Designing a nanobody against RsmD

The nanobody in these models covers a helix, a neighboring strand and nearby parts of its target, a surface where lysines mingle with nonpolar side chains. The target is the 16S rRNA (guanine(966)-N(2))-methyltransferase RsmD from unclassified Melainabacteria. All structures and binding effects here are computed, not measured.

Target sequence: MYIIGGKLKGRKLANCKIGSIRPAMALVRKSIFDTLKDFVVNASILDLCAGSGALGIEALSRGAGDLTLVDSNKDAIKLIYKNLELCKLKAKVVFGKLPKVLNKIDVKNKSFNLIFLDPPYGRSDFIENVLKVLILNKLIAKDGLISIESEEKCNFLLPGELQLYKEKKYGNTRVTFLKQVII

Starting nanobody: QVQLVESGGGLVQAGDSLRLSCAASGRTDGVLAMGWFRQALGKEREFVAVIILVIDKTYYTDSVKGRFTISRDNAKNTVYLQMNSLKPEDTAVYYCARFDEINYGGPINPEDVAYWGQGTQVTVSS

The predicted pose of the binder on its target:
Amino acid sequence: MYIIGGKLKGRKLANCKIGSIRPAMALVRKSIFDTLKDFVVNASILDLCAGSGALGIEALSRGAGDLTLVDSNKDAIKLIYKNLELCKLKAKVVFGKLPKVLNKIDVKNKSFNLIFLDPPYGRSDFIENVLKVLILNKLIAKDGLISIESEEKCNFLLPGELQLYKEKKYGNTRVTFLKQVII
Amino acid sequence: QVQLVESGGGLVQAGDSLRLSCAASGRTDGVLAMGWFRQALGKEREFVAVIILVIDKTYYTDSVKGRFTISRDNAKNTVYLQMNSLKPEDTAVYYCARFDEINYGGPINPEDVAYWGQGTQVTVSS
């Protein structure tokens, strides 16, 4: 698994021994950042279900301001630490289960310009609950974007505070970009 | 719901050793790291040592490197601080700290501590 663009382009990332490297995953990552373009520059990034940290680390490589990585899996946390060391990057690492772990982030009175959500088995109710808690804890910056990776068949409802910005499809994978409704 | 109970403090002479213990009870899920801070009279609480439990990696403030060792016993949910070659400047209240988040590559901040112990006094006489 390699960083696709930015200052760390071509840097190899460690991956889970059980997981496989998939060309579609690299293609999806490239498409996400082609869509985001300059929005990532100086952005505060929240990477939920971070896994190896590839999405968040890609954002840092492309000029993001700071990164917070969240995962509930100990093996993912180990990969995150290894990849941060390999890339000589600084980031905040949060170990805990969604959505409850978001309450700990709220204590810092922190909001994020860009939020990634890529759950391994994303049910619509799980995604909806995470979105609700992000809104309740004011974790989404006023001009913030949320990028959600889901299966094509996964249909989740948007809270009234959020609206569709863009949607893209890659085989059975869908990426949904949401933004806040401006009042 | 999470409790951290320190023990092992006391009055010792310079050059002596002490071992502090911190027993954790309550919820143990989501623990990323455990560590120790200390607060001398009239000073701010300062970082001493941390162990990142998931990767079993330790970090120390410079003034204690080579003298203090942090370790753990996962079966007892207990973290230890072995303090050797104690100096009068080590005199402080020592606090156990639990982290559910930590800054990788940056300073270890008290603001990131999720739960504090009540503290144990260590006094090192000359």

Numbering runs sequentially along each chain, without an antibody scheme. Each mutant is made from, and compared with, the parent sequence, meaning the best design so far. The starting nanobody has no reliably predicted position on the target.

1. What happens with R27A+I55W, which shortens a CDR1 side chain and enlarges one in CDR2, neither with established contacts? Prediction: The pair is computed to be unfavorable. The binder's placement stays uncertain, and neither change can be blamed alone.

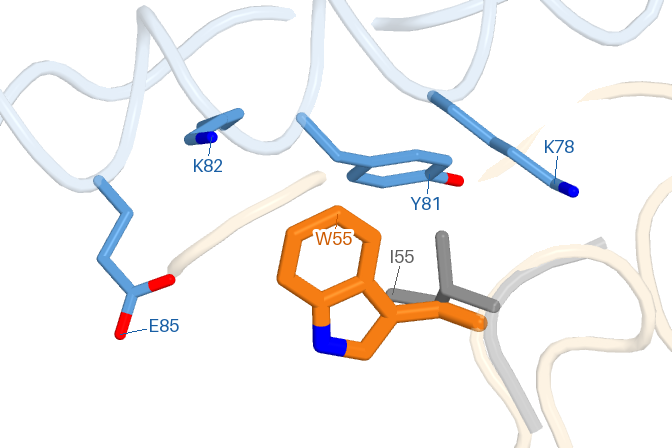
I55W is shown with target K78, Y81, K82 and E85, with the old side chain gray, the new one orange and target residues blue. The close-ups each come from a single predicted structure, whose polar contacts are dashed; the description keeps to bonds found in a majority of the models.

2. How does D29E fare, lengthening a CDR1 acid whose partners are unknown? Prediction: It is computed to be about neutral and is not kept. E29 finds no consistent partner on the target.

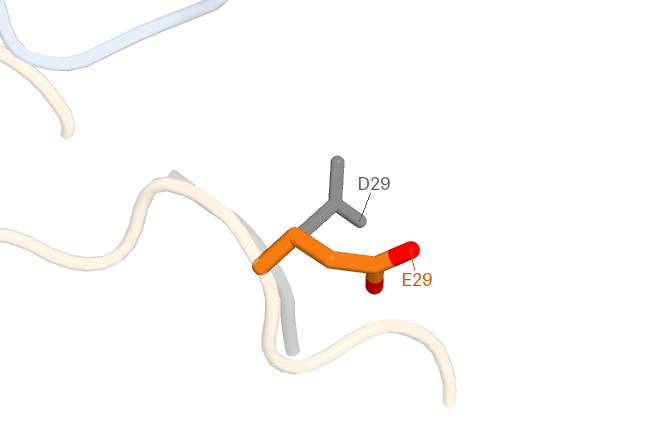
D29E is shown, with no target residue near enough to draw.

3. What does N103D do, turning an amide into an acid in CDR3 of the still unplaced binder? Prediction: This change is computed to be unfavorable. There is no dependable pose to explain why.

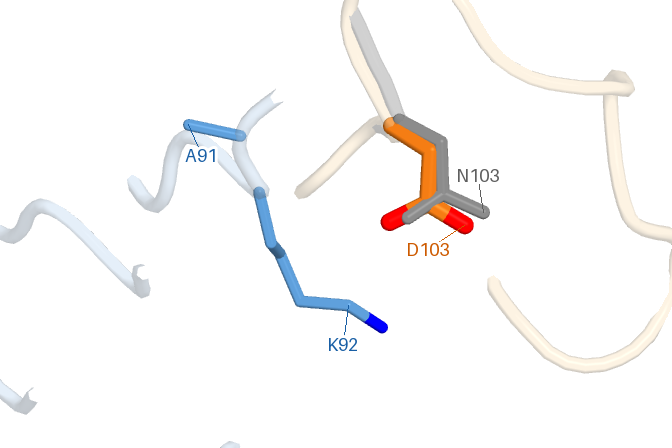
N103D is shown with target A91 and K92.

4. What follows from L32K, which replaces a CDR1 leucine of unknown contacts with a charged side chain? Prediction: Lysine is computed to be unfavorable. The pose remains unresolved, leaving the cause open.

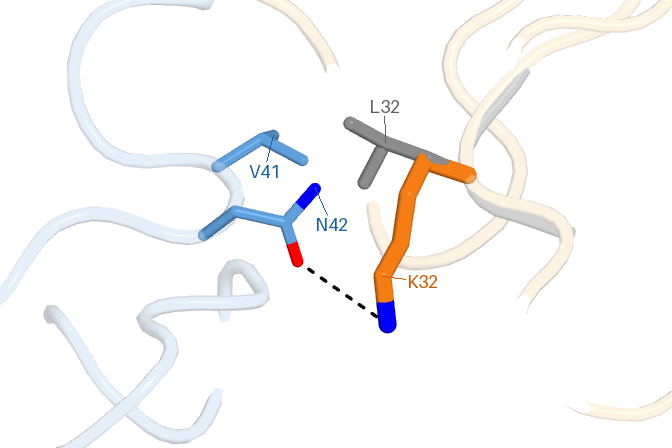
L32K is shown with target V41 and N42, the old binder overlaid on the new pose.

5. What about V31L, which enlarges the neighboring CDR1 residue, also without known partners? Prediction: The change is computed to be favorable and enters the parent sequence. The binder now has a credible pose, although L31 only grazes target F95. So slight a contact explains little; leucine may instead influence the loop's shape.

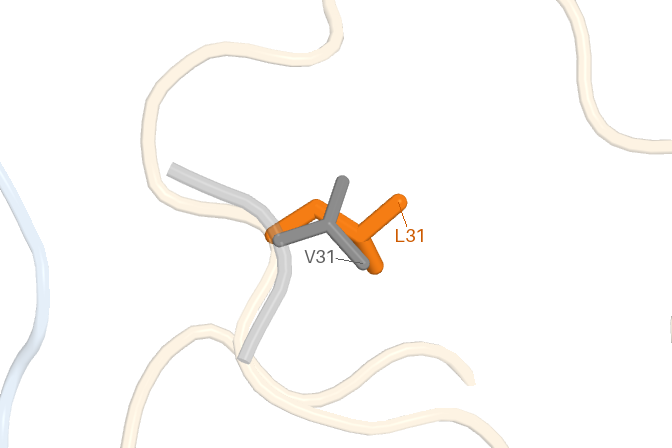
V31L is shown, with no target residue within drawing distance.

6. How does N103D fare in this parent sequence, where N103 lightly brushes target A91 and K92? Prediction: It is computed to be strongly unfavorable, and the pose becomes uncertain again. An acid near a lysine might look attractive, but the cost of drawing its charge out of water may outweigh any pairing.

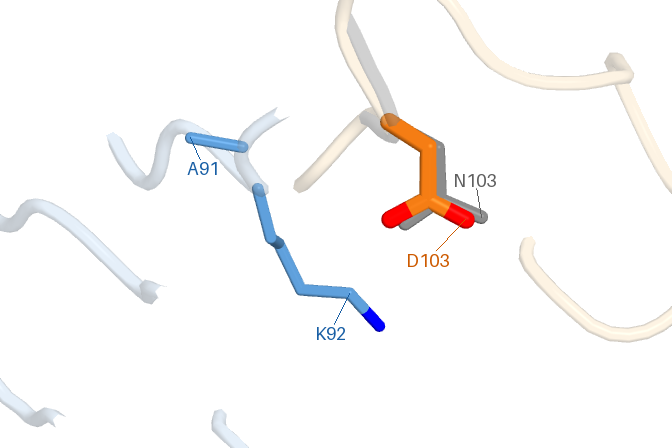
N103D appears beside target A91 and K92.

7. What comes of I102L, which moves a side-chain branch where the CDR3 backbone hydrogen-bonds to the backbone of target V93? Prediction: Computed to be strongly favorable, this change is carried forward. L102 keeps the backbone bond, and binder L32 gains contact with target V93. Moving the branch away from the backbone may let the loops settle better, though the contacts alone hardly explain so large a gain.

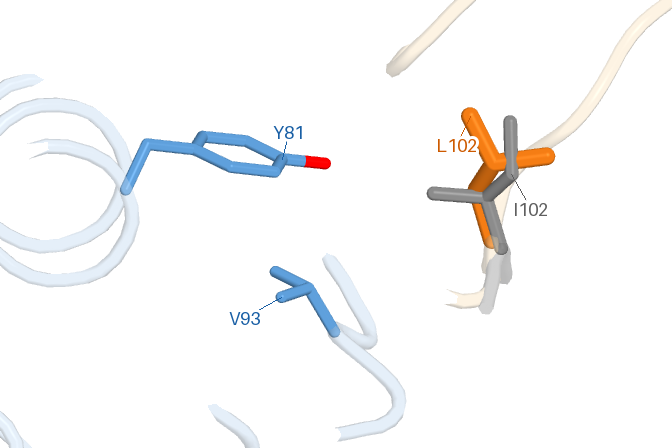
I102L is shown with target Y81 and V93.

8. What is the effect of V54I+E101Q, given that V54 in CDR2 rests against target K74, I77 and K78, and E101 in CDR3 against target V94? Prediction: Together they are computed to be favorable, and both join the parent sequence. The earlier contacts persist, while I54 also reaches target F95 and Q101 hydrogen-bonds to the backbone of target K104. Fuller nonpolar packing, the amide's ability to donate a hydrogen bond, or both could be responsible.

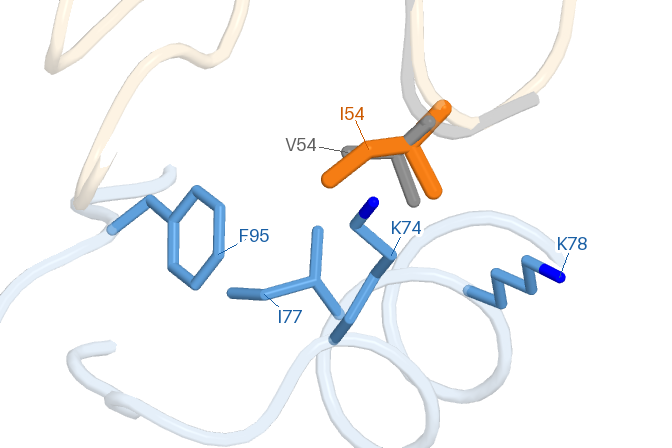
V54I is shown with target K74, I77, K78 and F95.

9. How does D112H play out, where the CDR3 aspartate forms a salt bridge with target K92? Prediction: Histidine is computed to be unfavorable. H112 makes no lasting target contact, probably because a mostly neutral ring cannot replace the acid's attraction to lysine.

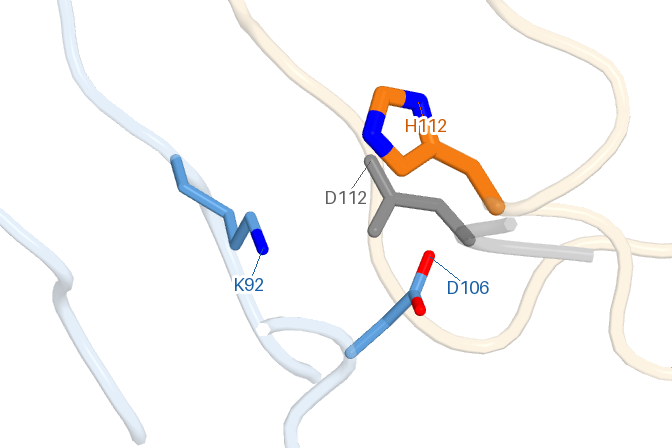
D112H is shown with target K92 and D106.

10. And D100H, where the CDR3 aspartate has a salt bridge to target K104 and a backbone-to-backbone hydrogen bond with target F95? Prediction: The effect is computed to be roughly neutral, so D100 stays. H100 preserves the backbone bond and hydrogen-bonds to target K104, which may compensate for the salt bridge. Binder L32 loses its contact with target V93, suggesting that this contact is dispensable.

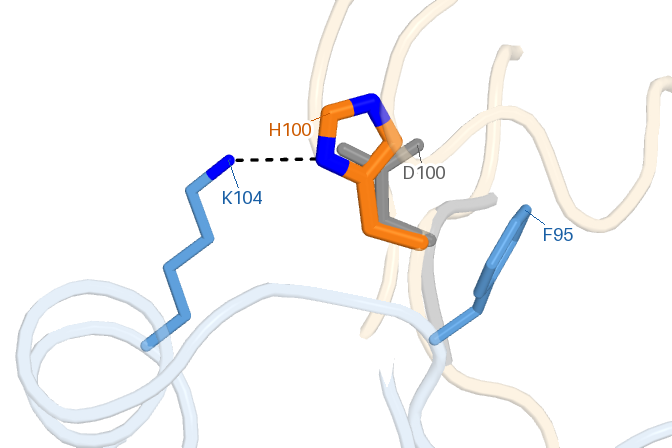
D100H is shown with target F95 and K104.

11. What results from Y104G+E111L in CDR3, where Y104 lies against target Y81, L84 and E85 and bonds backbone to backbone with target A91, while E111 touches target V107 and K108? Prediction: This mutant is computed to be strongly unfavorable. G104 retains only the backbone bond, and L111 has no consistent partner. Binder L32 leaves target Y81, while binder Q101 and D112 gain packing against target K92. Losing the aromatic ring and loosening the loop are plausible causes, but E111L may share the blame.

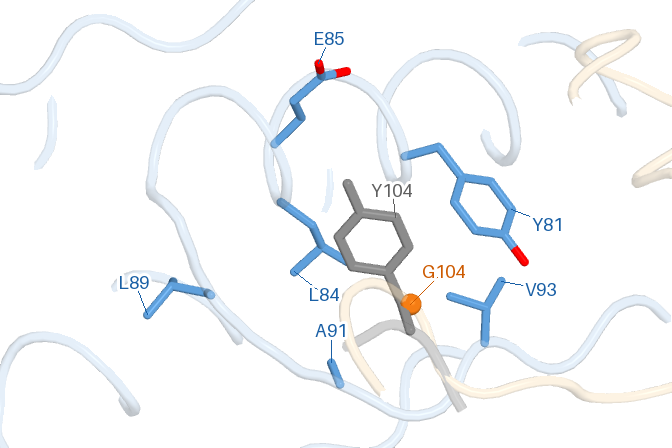
Y104G is shown with target Y81, L84, E85, L89, A91 and V93.

12. What does G30M bring, adding a side chain where CDR1 just skims target F95? Prediction: It is computed to make little difference, and the parent sequence stands. M30 meets target S72, F95, G96 and K97, while binder L32 loses touch with target V93. The extra packing may be offset by the cost of ordering a flexible side chain or adjusting the loop.

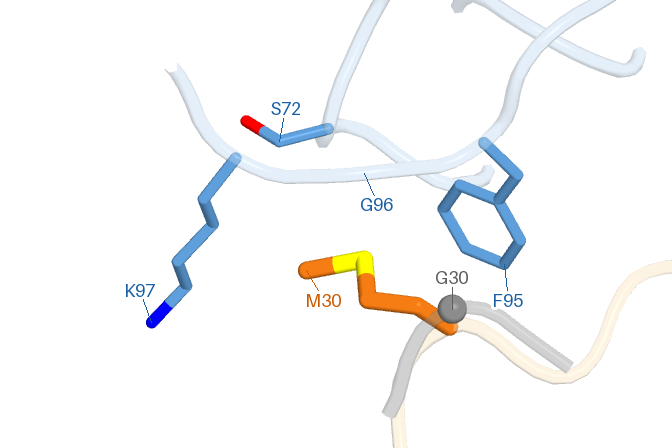
G30M is shown with target S72, F95, G96 and K97.

13. How does G30K+L32N fare, altering that same glycine and the CDR1 leucine that nestles against target Y81, V93 and F95? Prediction: The combination is computed to be strongly unfavorable. K30 contacts target S72 and F95. N32 still touches target Y81 and F95, and hydrogen-bonds to Y81 and the V93 backbone. Binder Q101 gains contact with target K92, and binder R27 is no longer close to the like charge of target K100. A polar amide in a nonpolar patch may outweigh these apparent gains, although the added lysine could also hurt.

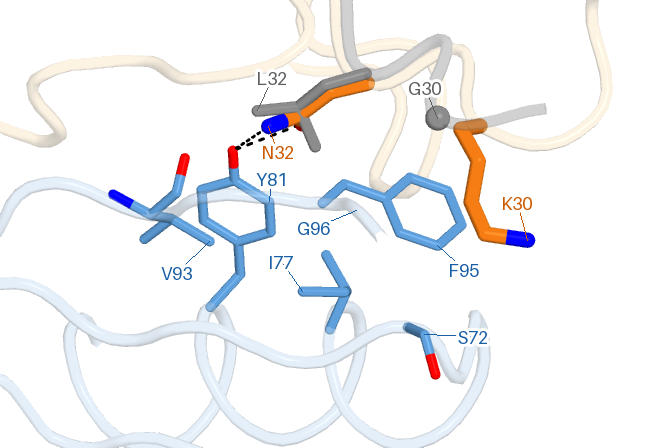
G30K+L32N is shown with target S72, I77, Y81, V93, F95 and G96.

14. What happens with L32Q alone, replacing the leucine against target Y81, V93 and F95 with a longer amide? Prediction: Glutamine is computed to be unfavorable. Like N32, it lies against target Y81 and F95 and hydrogen-bonds to Y81 and the V93 backbone. These bonds apparently do not repay the loss of hydrophobic packing and the cost of stripping water from the amide.

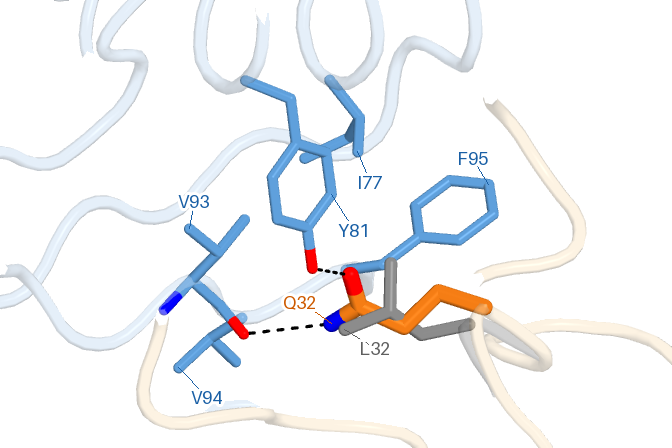
L32Q is shown with target I77, Y81, V93, V94 and F95.

15. What does I54R do, where the CDR2 isoleucine sits among target K74, I77, K78 and F95? Prediction: Arginine is computed to be strongly unfavorable, and the binder can no longer be placed reliably. Its long, positive side chain probably fits poorly in a nonpolar site bordered by lysines.

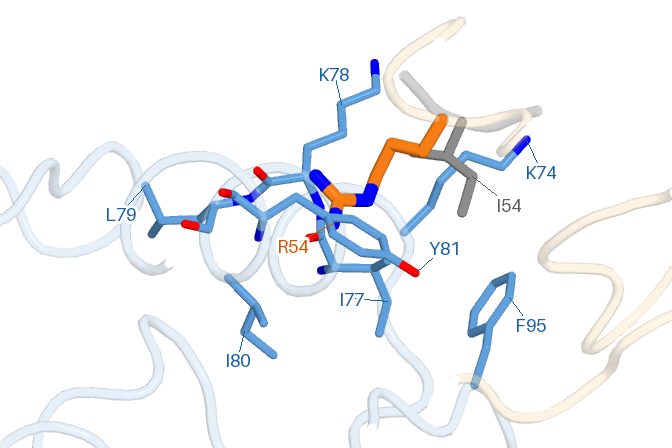
I54R is overlaid on the earlier design's pose, with target residues including K74, I77, K78, Y81 and F95.

The best design is mutant 8, carrying V31L+V54I+E101Q+I102L. It is computed to be far more favorable than the start, with a confidently predicted interface.

Final sequence: QVQLVESGGGLVQAGDSLRLSCAASGRTDGLLAMGWFRQALGKEREFVAVIILIIDKTYYTDSVKGRFTISRDNAKNTVYLQMNSLKPEDTAVYYCARFDQLNYGGPINPEDVAYWGQGTQVTVSS

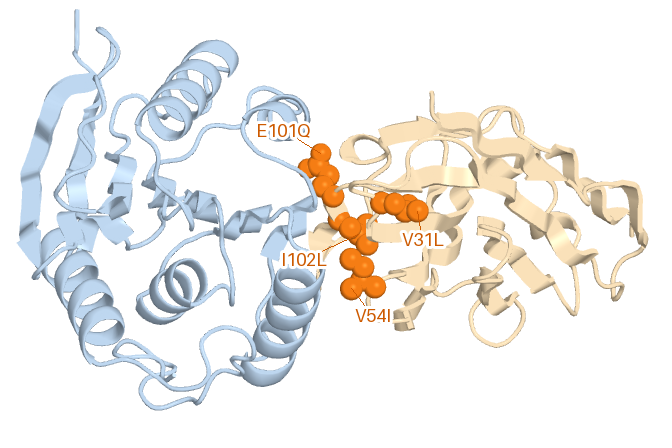
The final complex is shown with the target pale blue, the binder pale orange and side chains that differ from the start as orange spheres.

The predictions favor a binder whose CDR3 runs along the target strand, with binder D100, L102 and Y104 bonding backbone to backbone with target F95, V93 and A91, respectively. Leucine is preferred to isoleucine at binder position 102 and to valine at 31, perhaps for loop shape.

Around this pairing, the models favor nonpolar packing: binder L32 against target Y81 and F95, a branched hydrophobic residue at binder 54 beside target I77 and F95, and probably an aromatic ring at binder 104 against target Y81 and L84. Binder I52 and I55 also cover target Y81. Toward the lysines, they favor an acid at binder 112 for target K92, and accept aspartate or histidine at binder 100 for target K104. Binder Q101 and E111 are reasonable to retain, though neither position is tested alone.

The predictions argue against an acid at binder 103, polar or charged side chains at 32, arginine at 54, and giving up Y104 and E111 together. Extra contacts, as at binder 30, do not by themselves improve predicted binding.